# Shaping a nanobody against a bacterial DUF4258 protein

A single arginine stands among the many glutamates and aspartates of the chosen site on this target, a bacterial DUF4258 domain-containing protein. Every structure and every effect on binding described here was a computed estimate, and nothing was measured.

Target sequence: MKCSQYFLSTRQRPDRQAIALEWIEEVVDHPEHRLHQSDGRLRLWARVPQAEGRWLRVVLLEDGETVHNAFFDRSFRP

Starting nanobody (VHH): QVQLVESGGGLVQAGGSLRLSCAVSGRTFSTFAMGWFRQAPGKEREFVAGINLNGSSTYVADSAKGRFTISRDNAKNSVYLQMDSLKPEDTALYYCAALETPGLRGIRDPSRYDYWGQGTQVTVSS

Backbone model:
């Protein structure tokens, strides 16, 4: 899994350490929802059964493979 | 509707070269990772080469490494496979395929691809 420096640095935060890398990989491989941003980045969402079905947002860079950000998106309305 | 149309196949002598093209229509091309697959008679479809959304990373099967090069031209909505040093073992029906974002972890897996072309025949004679 390719990761940006921003992702690696922010992963030290307590709220980000609770997000398993395997969950991020699952969202990237099987997103339930997608948004292609005008700047070329991609937003991906899927529910995480291991986290009570919360929506995990993953942001990829324009190459479609580098993970830039991941967090539980409490505001997402599908 | 997304459509993939391959071209550039044909008959070529061993050691020769071919350039396959695949034109993509119906959706924004830059949202696709692209792959080339091939299927010889009596064999399963196999991965040949893949390219990510912006072309910054390419992937080539071991059997084709050093001989085949994948590229894309987002202005022409096209992906290409340059095949050099062709061998009789390269004889197959070659398919272009599109993987709608994301997940280049599956770029080598034909079951992950969303759209397929009809294929173009490449025949390499000794």
């Amino acid at each position: 899994m390719k990761c940006s420096q921003y992702f690696l640095s922010t992963r030290q935060r307590p709220d980000r350490q609770a997000i398993a890398l395997e969950w991020i990989e699952e969202v990237v491989d099987h997103p339930e929802h997608r948004l292609h941003q005008s700047d070329g980045r991609l937003r991906l969402w899927a529910r995480v059964p291991q986290a009570e079905g919360r929506w995990l947002r993953v942001v990829l860079l324009e190459d479609g493979e580098t993970v830039h950000n991941a967090f539980f998106d409490r505001s997402f309305r599908p | 509707q997304v459509q993939l149309v391959e071209s550039g196949g044909g008959l070529v002598q061993a050691g020769g070269s071919l350039r396959l093209s695949c034109a993509v229509s119906g959706r924004t091309f830059s949202t696709f990772a692209m792959g080339w697959f091939r299927q010889a008679p009596g064999k399963e479809r196999e991965f040949v080469a893949g390219i990510n959304l912006n072309g910054s990373s390419t992937y080539v099967a071991d059997s084709a490494k050093g001989r085949f090069t994948i590229s894309r031209d987002n202005a022409k909505n096209s992906v290409y496979l340059q095949m050099d040093s062709l061998k009789p073992e390269d004889t197959a029906l070659y398919y272009c395929a599109a993987l709608e974002t994301p997940g280049l972890r599956g770029i080598r897996d034909p079951s992950r691809y969303d759209y397929w072309g009809q294929g173009t025949q490449v025949t390499v004679s000794s």

Residues were numbered sequentially along each chain, without an antibody numbering scheme. Each candidate carried substitutions in the nanobody and was compared with its parent, the best design up to that point.

## CDR1 and the hydrophobic patch

The first candidate, p.Ala33Val, enlarged a CDR1 residue that had no stable contact with the target. The substitution was predicted to be helpful and was carried forward. Valine made no stable contact either, but in CDR3, Gly103 gained a backbone hydrogen bond to the target's Val28, and Arg105 gained salt bridges to its Glu22 and Glu25. The effect was presumably indirect, perhaps through the positioning of CDR3.

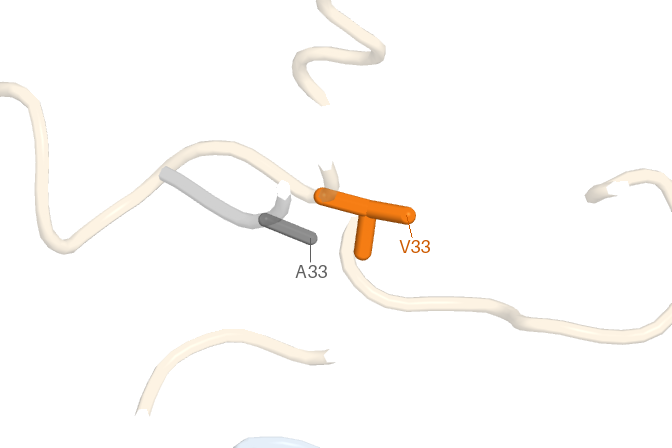
Position 33 in p.Ala33Val, with no target residue near enough to draw; close-ups show the old side chain in gray, the new in orange and target residues in blue. The close-ups each come from a single predicted structure, whose polar contacts are dashed; the text follows the consensus of the predictions, so the two can differ.

Next, p.Ser57Asp was paired with p.Pro102Phe. Ser57 in CDR2 had hydrogen-bonded to the target's Lys2 and Glu65, while Pro102 in CDR3 had rested on a hydrophobic patch formed by its Leu42, Leu44 and Leu60. The pair was predicted to be very harmful, and no reliable pose emerged. Aspartate may have been repelled by Glu65, or phenylalanine may have been too bulky.

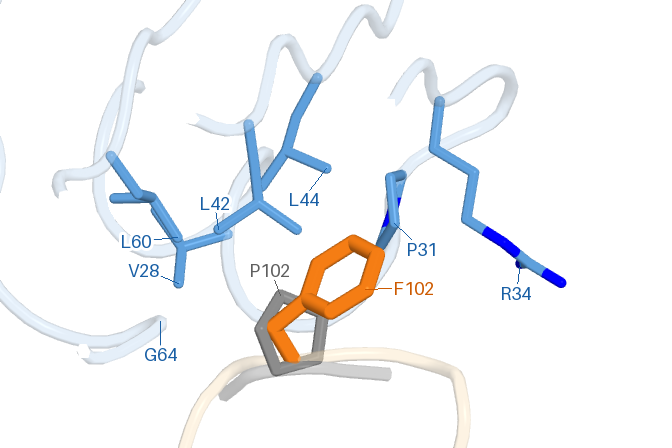
The p.Pro102Phe substitution beside target Val28, Pro31, Leu42, Leu44 and Leu60.

The substitution p.Leu53Asn altered a CDR2 residue that lay against the target's Leu42, Asp63 and Gly64 and shared a backbone hydrogen bond with Asp63. The prediction was that it would be harmful. The complex became uncertain, possibly because an amide could not replace leucine's nonpolar packing.

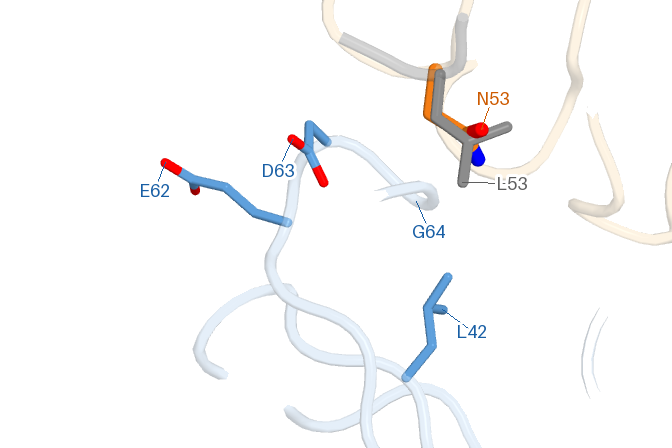
The p.Leu53Asn substitution near target Leu42, Asp63 and Gly64.

## The acidic helix and loop

In CDR3, p.Leu104Arg replaced a leucine that leaned on the target's Glu65. Despite the acidic surroundings, it was predicted to be harmful. Arginine only grazed the target's Asp29, and three contacts disappeared: Pro102 with target Leu44, Gly103 with target Val28, and Arg105 with target Glu22. The long, charged side chain seemed to unsettle its neighbors.

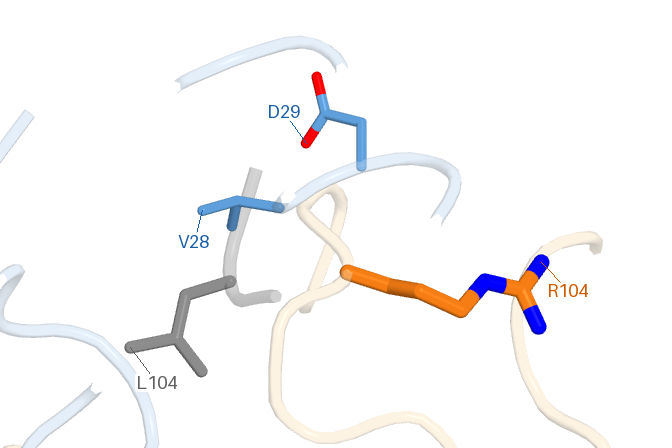
The p.Leu104Arg substitution near target Val28 and Asp29, with the parent laid onto the new pose.

The adjacent Arg105, changed by p.Arg105Tyr, had formed salt bridges with the target's helical Glu22, Glu25, Glu26 and Asp29, also packing against Glu25 and Asp29. Tyrosine was predicted to be harmful here. No dependable pose was found, probably because a neutral ring could not pair with this cluster of negative charges.

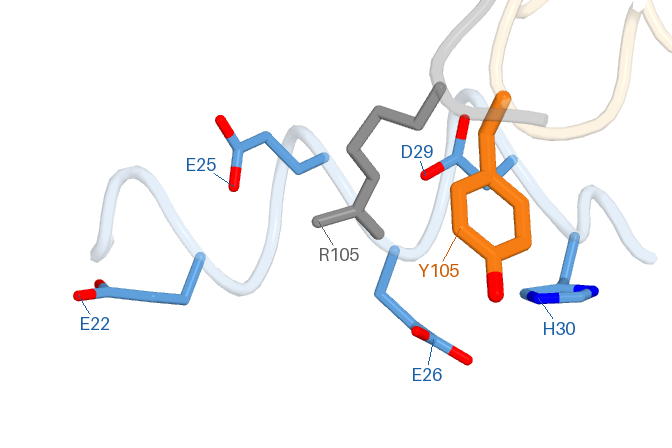
The p.Arg105Tyr substitution facing target Glu22, Glu25, Glu26 and Asp29.

One candidate combined p.Asn52Tyr and p.Ser57Phe in CDR2. Both original residues had hydrogen-bonded to the target's Glu65, and Ser57 also to its Lys2. Together the substitutions were predicted to be severely harmful. The nanobody could not be placed with confidence, suggesting that one or both rings had crowded a polar contact.

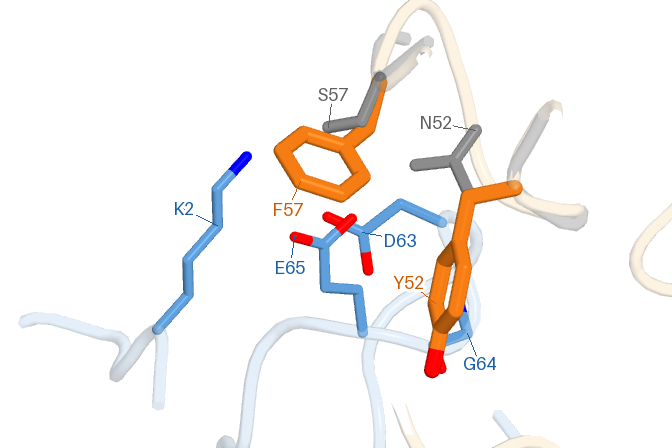
The p.Asn52Tyr and p.Ser57Phe substitutions, laid onto the parent's pose, near target Lys2, Asp63 and Glu65.

With p.Leu53Gln, a longer amide replaced the leucine touching the target's Leu42, Asp63 and Gly64. It was predicted to be harmful and left the pose unresolved. Extra reach apparently did not make up for lost hydrophobicity.

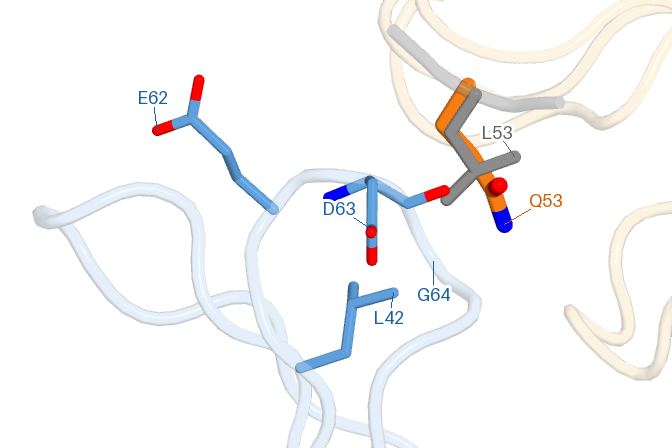
The p.Leu53Gln substitution near target Leu42, Asp63 and Gly64.

## Around the target's Leu42

The pairing of p.Ser57Thr with p.Pro102Leu changed the serine bonded to the target's Lys2 and Glu65 and the proline seated on its leucine patch. This combination was predicted to be harmful, with no convincing complex. A hydroxyl and a nonpolar side chain had both been retained, so shape or backbone geometry probably mattered, though neither substitution could be singled out.

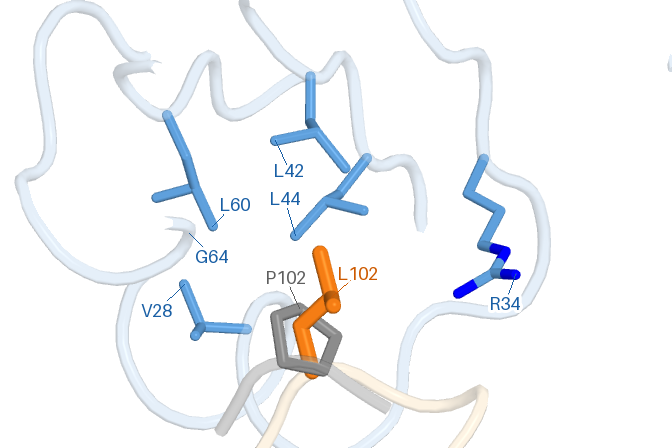
The p.Pro102Leu substitution beside target Val28, Leu42, Leu44 and Leu60.

The substitution p.Leu53Gly removed the side chain that met the target's Leu42, Asp63 and Gly64. Its predicted effect was very harmful. No trustworthy pose remained; glycine probably both gave up the packing and loosened CDR2.

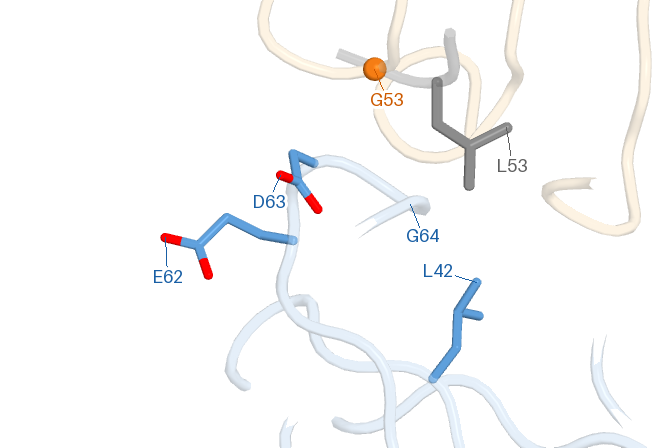
The p.Leu53Gly substitution near target Leu42, Asp63 and Gly64.

In p.Pro102Asn, only the proline on the target's Leu42, Leu44 and Leu60 was changed. Asparagine was predicted to be harmful and gave no clear placement. Proline likely supplied both a compact nonpolar surface and a constrained backbone, a combination that none of its replacements offered.

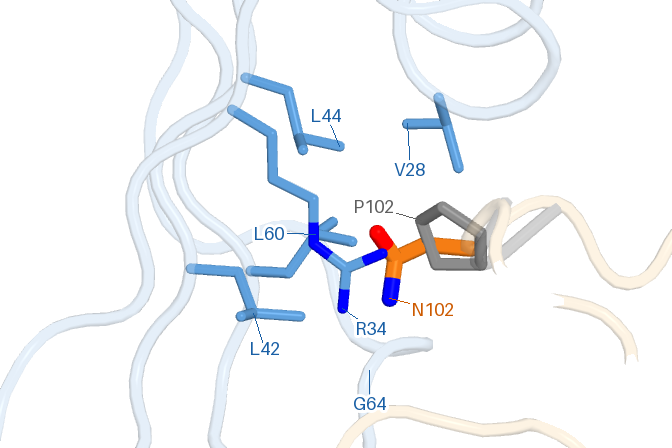
The p.Pro102Asn substitution beside target Val28, Leu42, Leu44 and Leu60.

Another candidate joined p.Leu53Arg to p.Pro102Phe, replacing two residues that had both touched the target's Leu42. The result was predicted to be strongly harmful. The binding mode was uncertain, and either the charge or the added bulk could have disrupted the shared packing.

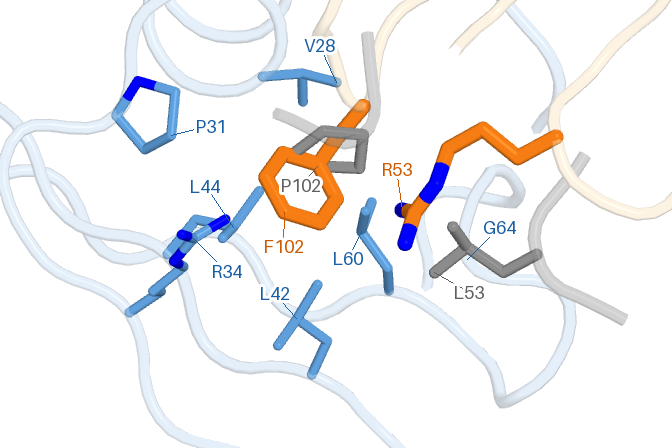
The p.Leu53Arg and p.Pro102Phe substitutions, with target Val28, Pro31, Leu42, Leu44 and Leu60.

## The target's Arg34

The substitution p.Glu100Lys reversed the charge of a CDR3 residue that had a backbone hydrogen bond with the target's Arg34. It was predicted to be harmless, with no real gain, so the parent was retained. Lysine kept the same bond, suggesting that glutamate's charge had contributed little.

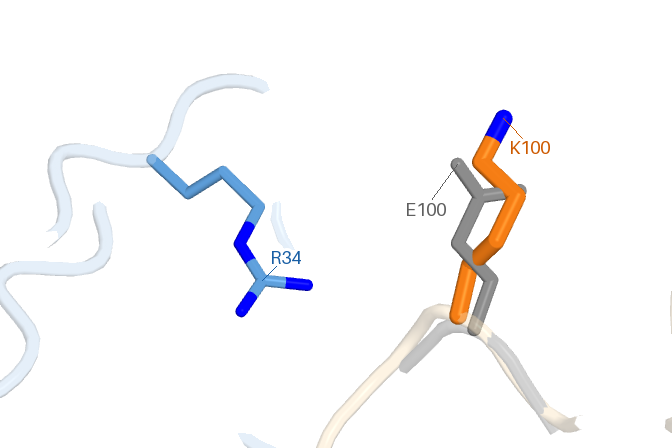
The p.Glu100Lys substitution beside target Arg34.

Then p.Tyr59Phe was combined with p.Glu100Asp. Tyr59 in CDR2 had hydrogen-bonded to the target's Glu65, and Glu100 had its backbone bond with Arg34. The pair was predicted to be helpful, and both entered the new parent. Phe59 had no lasting contact, whereas Asp100 formed a salt bridge with Arg34. The nanobody's Thr31 gained a backbone hydrogen bond with Arg34, and Thr101 bonded to the backbone of target Val28 and Asp29. Meanwhile, Leu53 lost its contacts with target Leu42 and Asp63. The shorter acid may have placed its charge better, but the credit could not be divided between the substitutions.

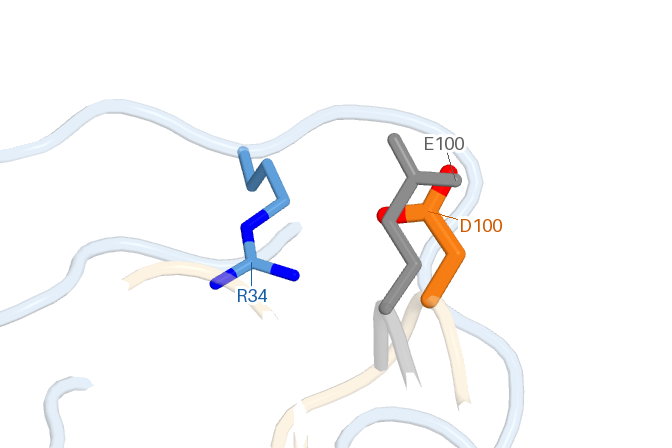
The p.Glu100Asp substitution beside target Arg34.

In that parent, p.Asp100Gln replaced the acid paired with the target's Arg34. Glutamine was predicted to be harmful. The salt bridge gave way to a backbone hydrogen bond, Thr31 lost Arg34, and Thr101 lost target Val28, although Leu53 regained target Asp63. Since glutamate and lysine had also managed only the backbone bond, the site seemed to favor an acid of aspartate's length.

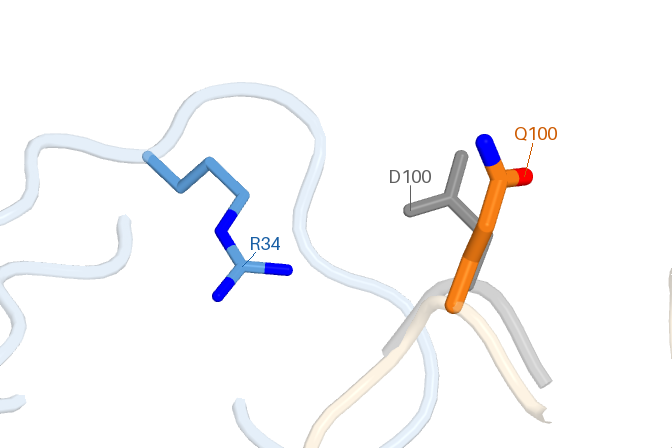
The p.Asp100Gln substitution beside target Arg34.

## The target loops at Pro31 and Asp63

Made alone, p.Asn52Tyr replaced the asparagine hydrogen-bonded to the target's Glu65. It was predicted to be very harmful, and no credible pose was obtained. Tyrosine could in principle donate a hydrogen bond, but its ring probably did not fit the space.

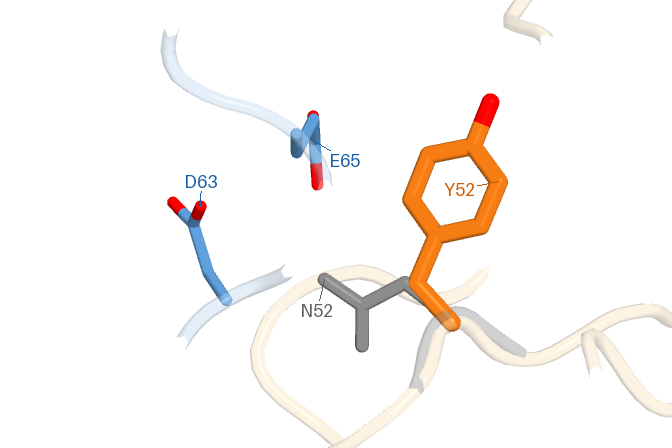
The p.Asn52Tyr substitution, laid onto the parent's pose, near target Asp63 and Glu65.

The substitution p.Thr101Ala removed the CDR3 hydroxyl that bonded to the backbone of the target's Val28 and Asp29. This change was predicted to be helpful and was kept. Alanine settled against the target's Pro31, while Pro102 lost contact with target Gly64. A small nonpolar contact may have been worth more than hydrogen bonds that required shedding water.

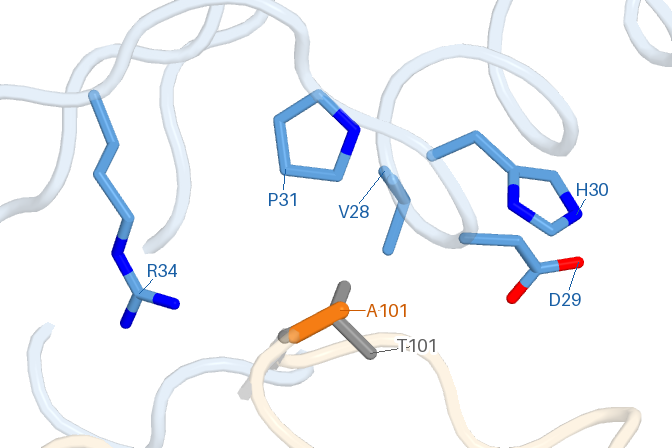
The p.Thr101Ala substitution near target Val28, Asp29 and Pro31.

In CDR2, p.Asn54Thr changed a residue that rested on the target's Asp63. Threonine was predicted to be helpful and joined the parent. It preserved the packing and added a hydrogen bond to the backbone of Asp63, probably because its hydroxyl was better placed than the amide. Pro102 also regained target Leu42, although the nanobody's Arg27 came close to the like-charged target Arg34.

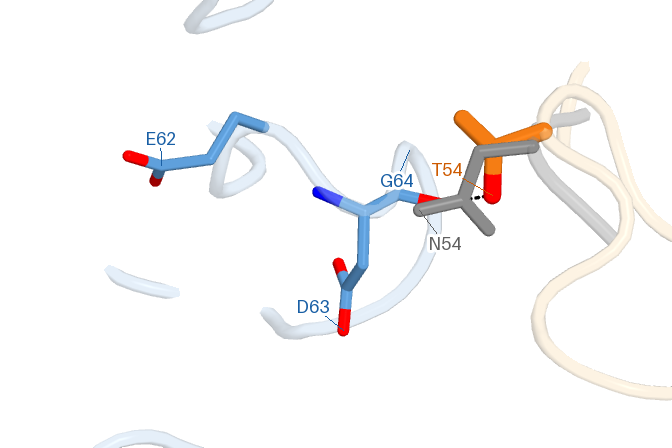
The p.Asn54Thr substitution near target Glu62, Asp63 and Gly64.

A further candidate carried p.Ser56Met and p.Leu104Ile. Ser56 in CDR2 had only brushed the target's Asp63 and Glu65, while Leu104 had lain against Glu65. The combination was predicted to be severely harmful and yielded no reliable pose. Methionine's bulk or isoleucine's branching might have interfered, but the contacts did not settle the cause.

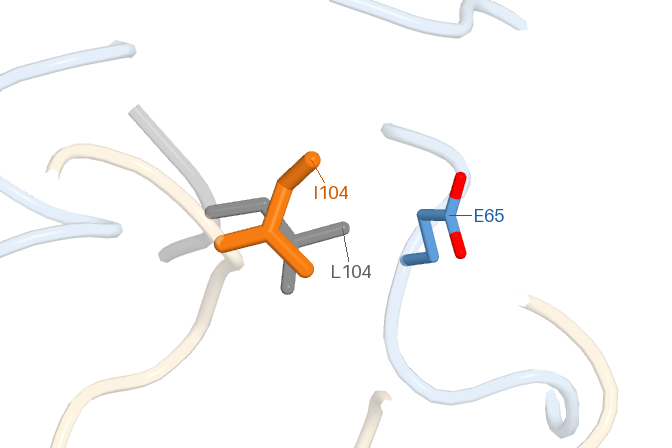
The p.Ser56Met and p.Leu104Ile substitutions, laid onto the parent's pose, near target Glu65.

## The whole interface

The best design carried p.Ala33Val, p.Asn54Thr, p.Tyr59Phe, p.Glu100Asp and p.Thr101Ala. It was predicted to be far better than the starting nanobody, with a confidently modelled interface.

Final sequence: QVQLVESGGGLVQAGGSLRLSCAVSGRTFSTFVMGWFRQAPGKEREFVAGINLTGSSTFVADSAKGRFTISRDNAKNSVYLQMDSLKPEDTALYYCAALDAPGLRGIRDPSRYDYWGQGTQVTVSS

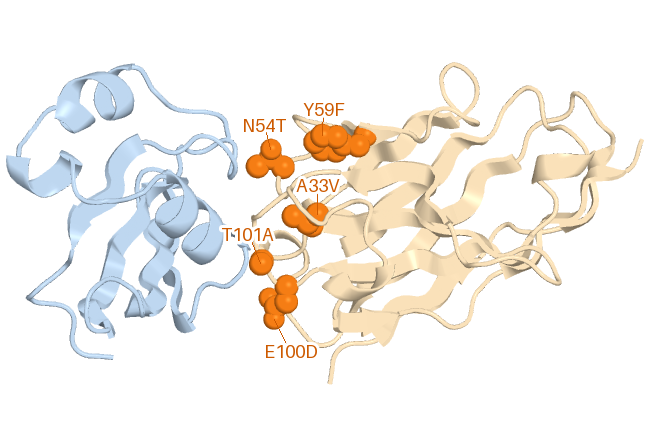
The final complex, with the target in pale blue, the nanobody in pale orange and side chains that differ from the start as orange spheres.

The predictions favored an interface carried largely by CDR3. They called for a short acid at nanobody position 100 to meet the target's Arg34, a small nonpolar residue at 101 against its Pro31, and proline at 102 on its leucine patch. Gly103 supplied a backbone bond to target Val28, leucine was preferred to arginine at 104, and Arg105 matched the acidic helix.

In CDR2, the predictions favored compact polar residues: Asn52 for the target's Glu65, Thr54 for the backbone of its Asp63, and Ser57, never changed alone, for its Lys2 and Glu65. Leucine was preferred at 53, though tested only before its contacts shifted. In CDR1, valine was favored at 33 without a stable contact of its own.

The changes to avoid, according to the predictions, were tyrosine at 52, polar residues or glycine at 53, replacement of Pro102, and loss of charge at Asp100 or Arg105. Even on this acidic surface, a charge appeared useful only where it could reach a partner without disturbing the packing around it.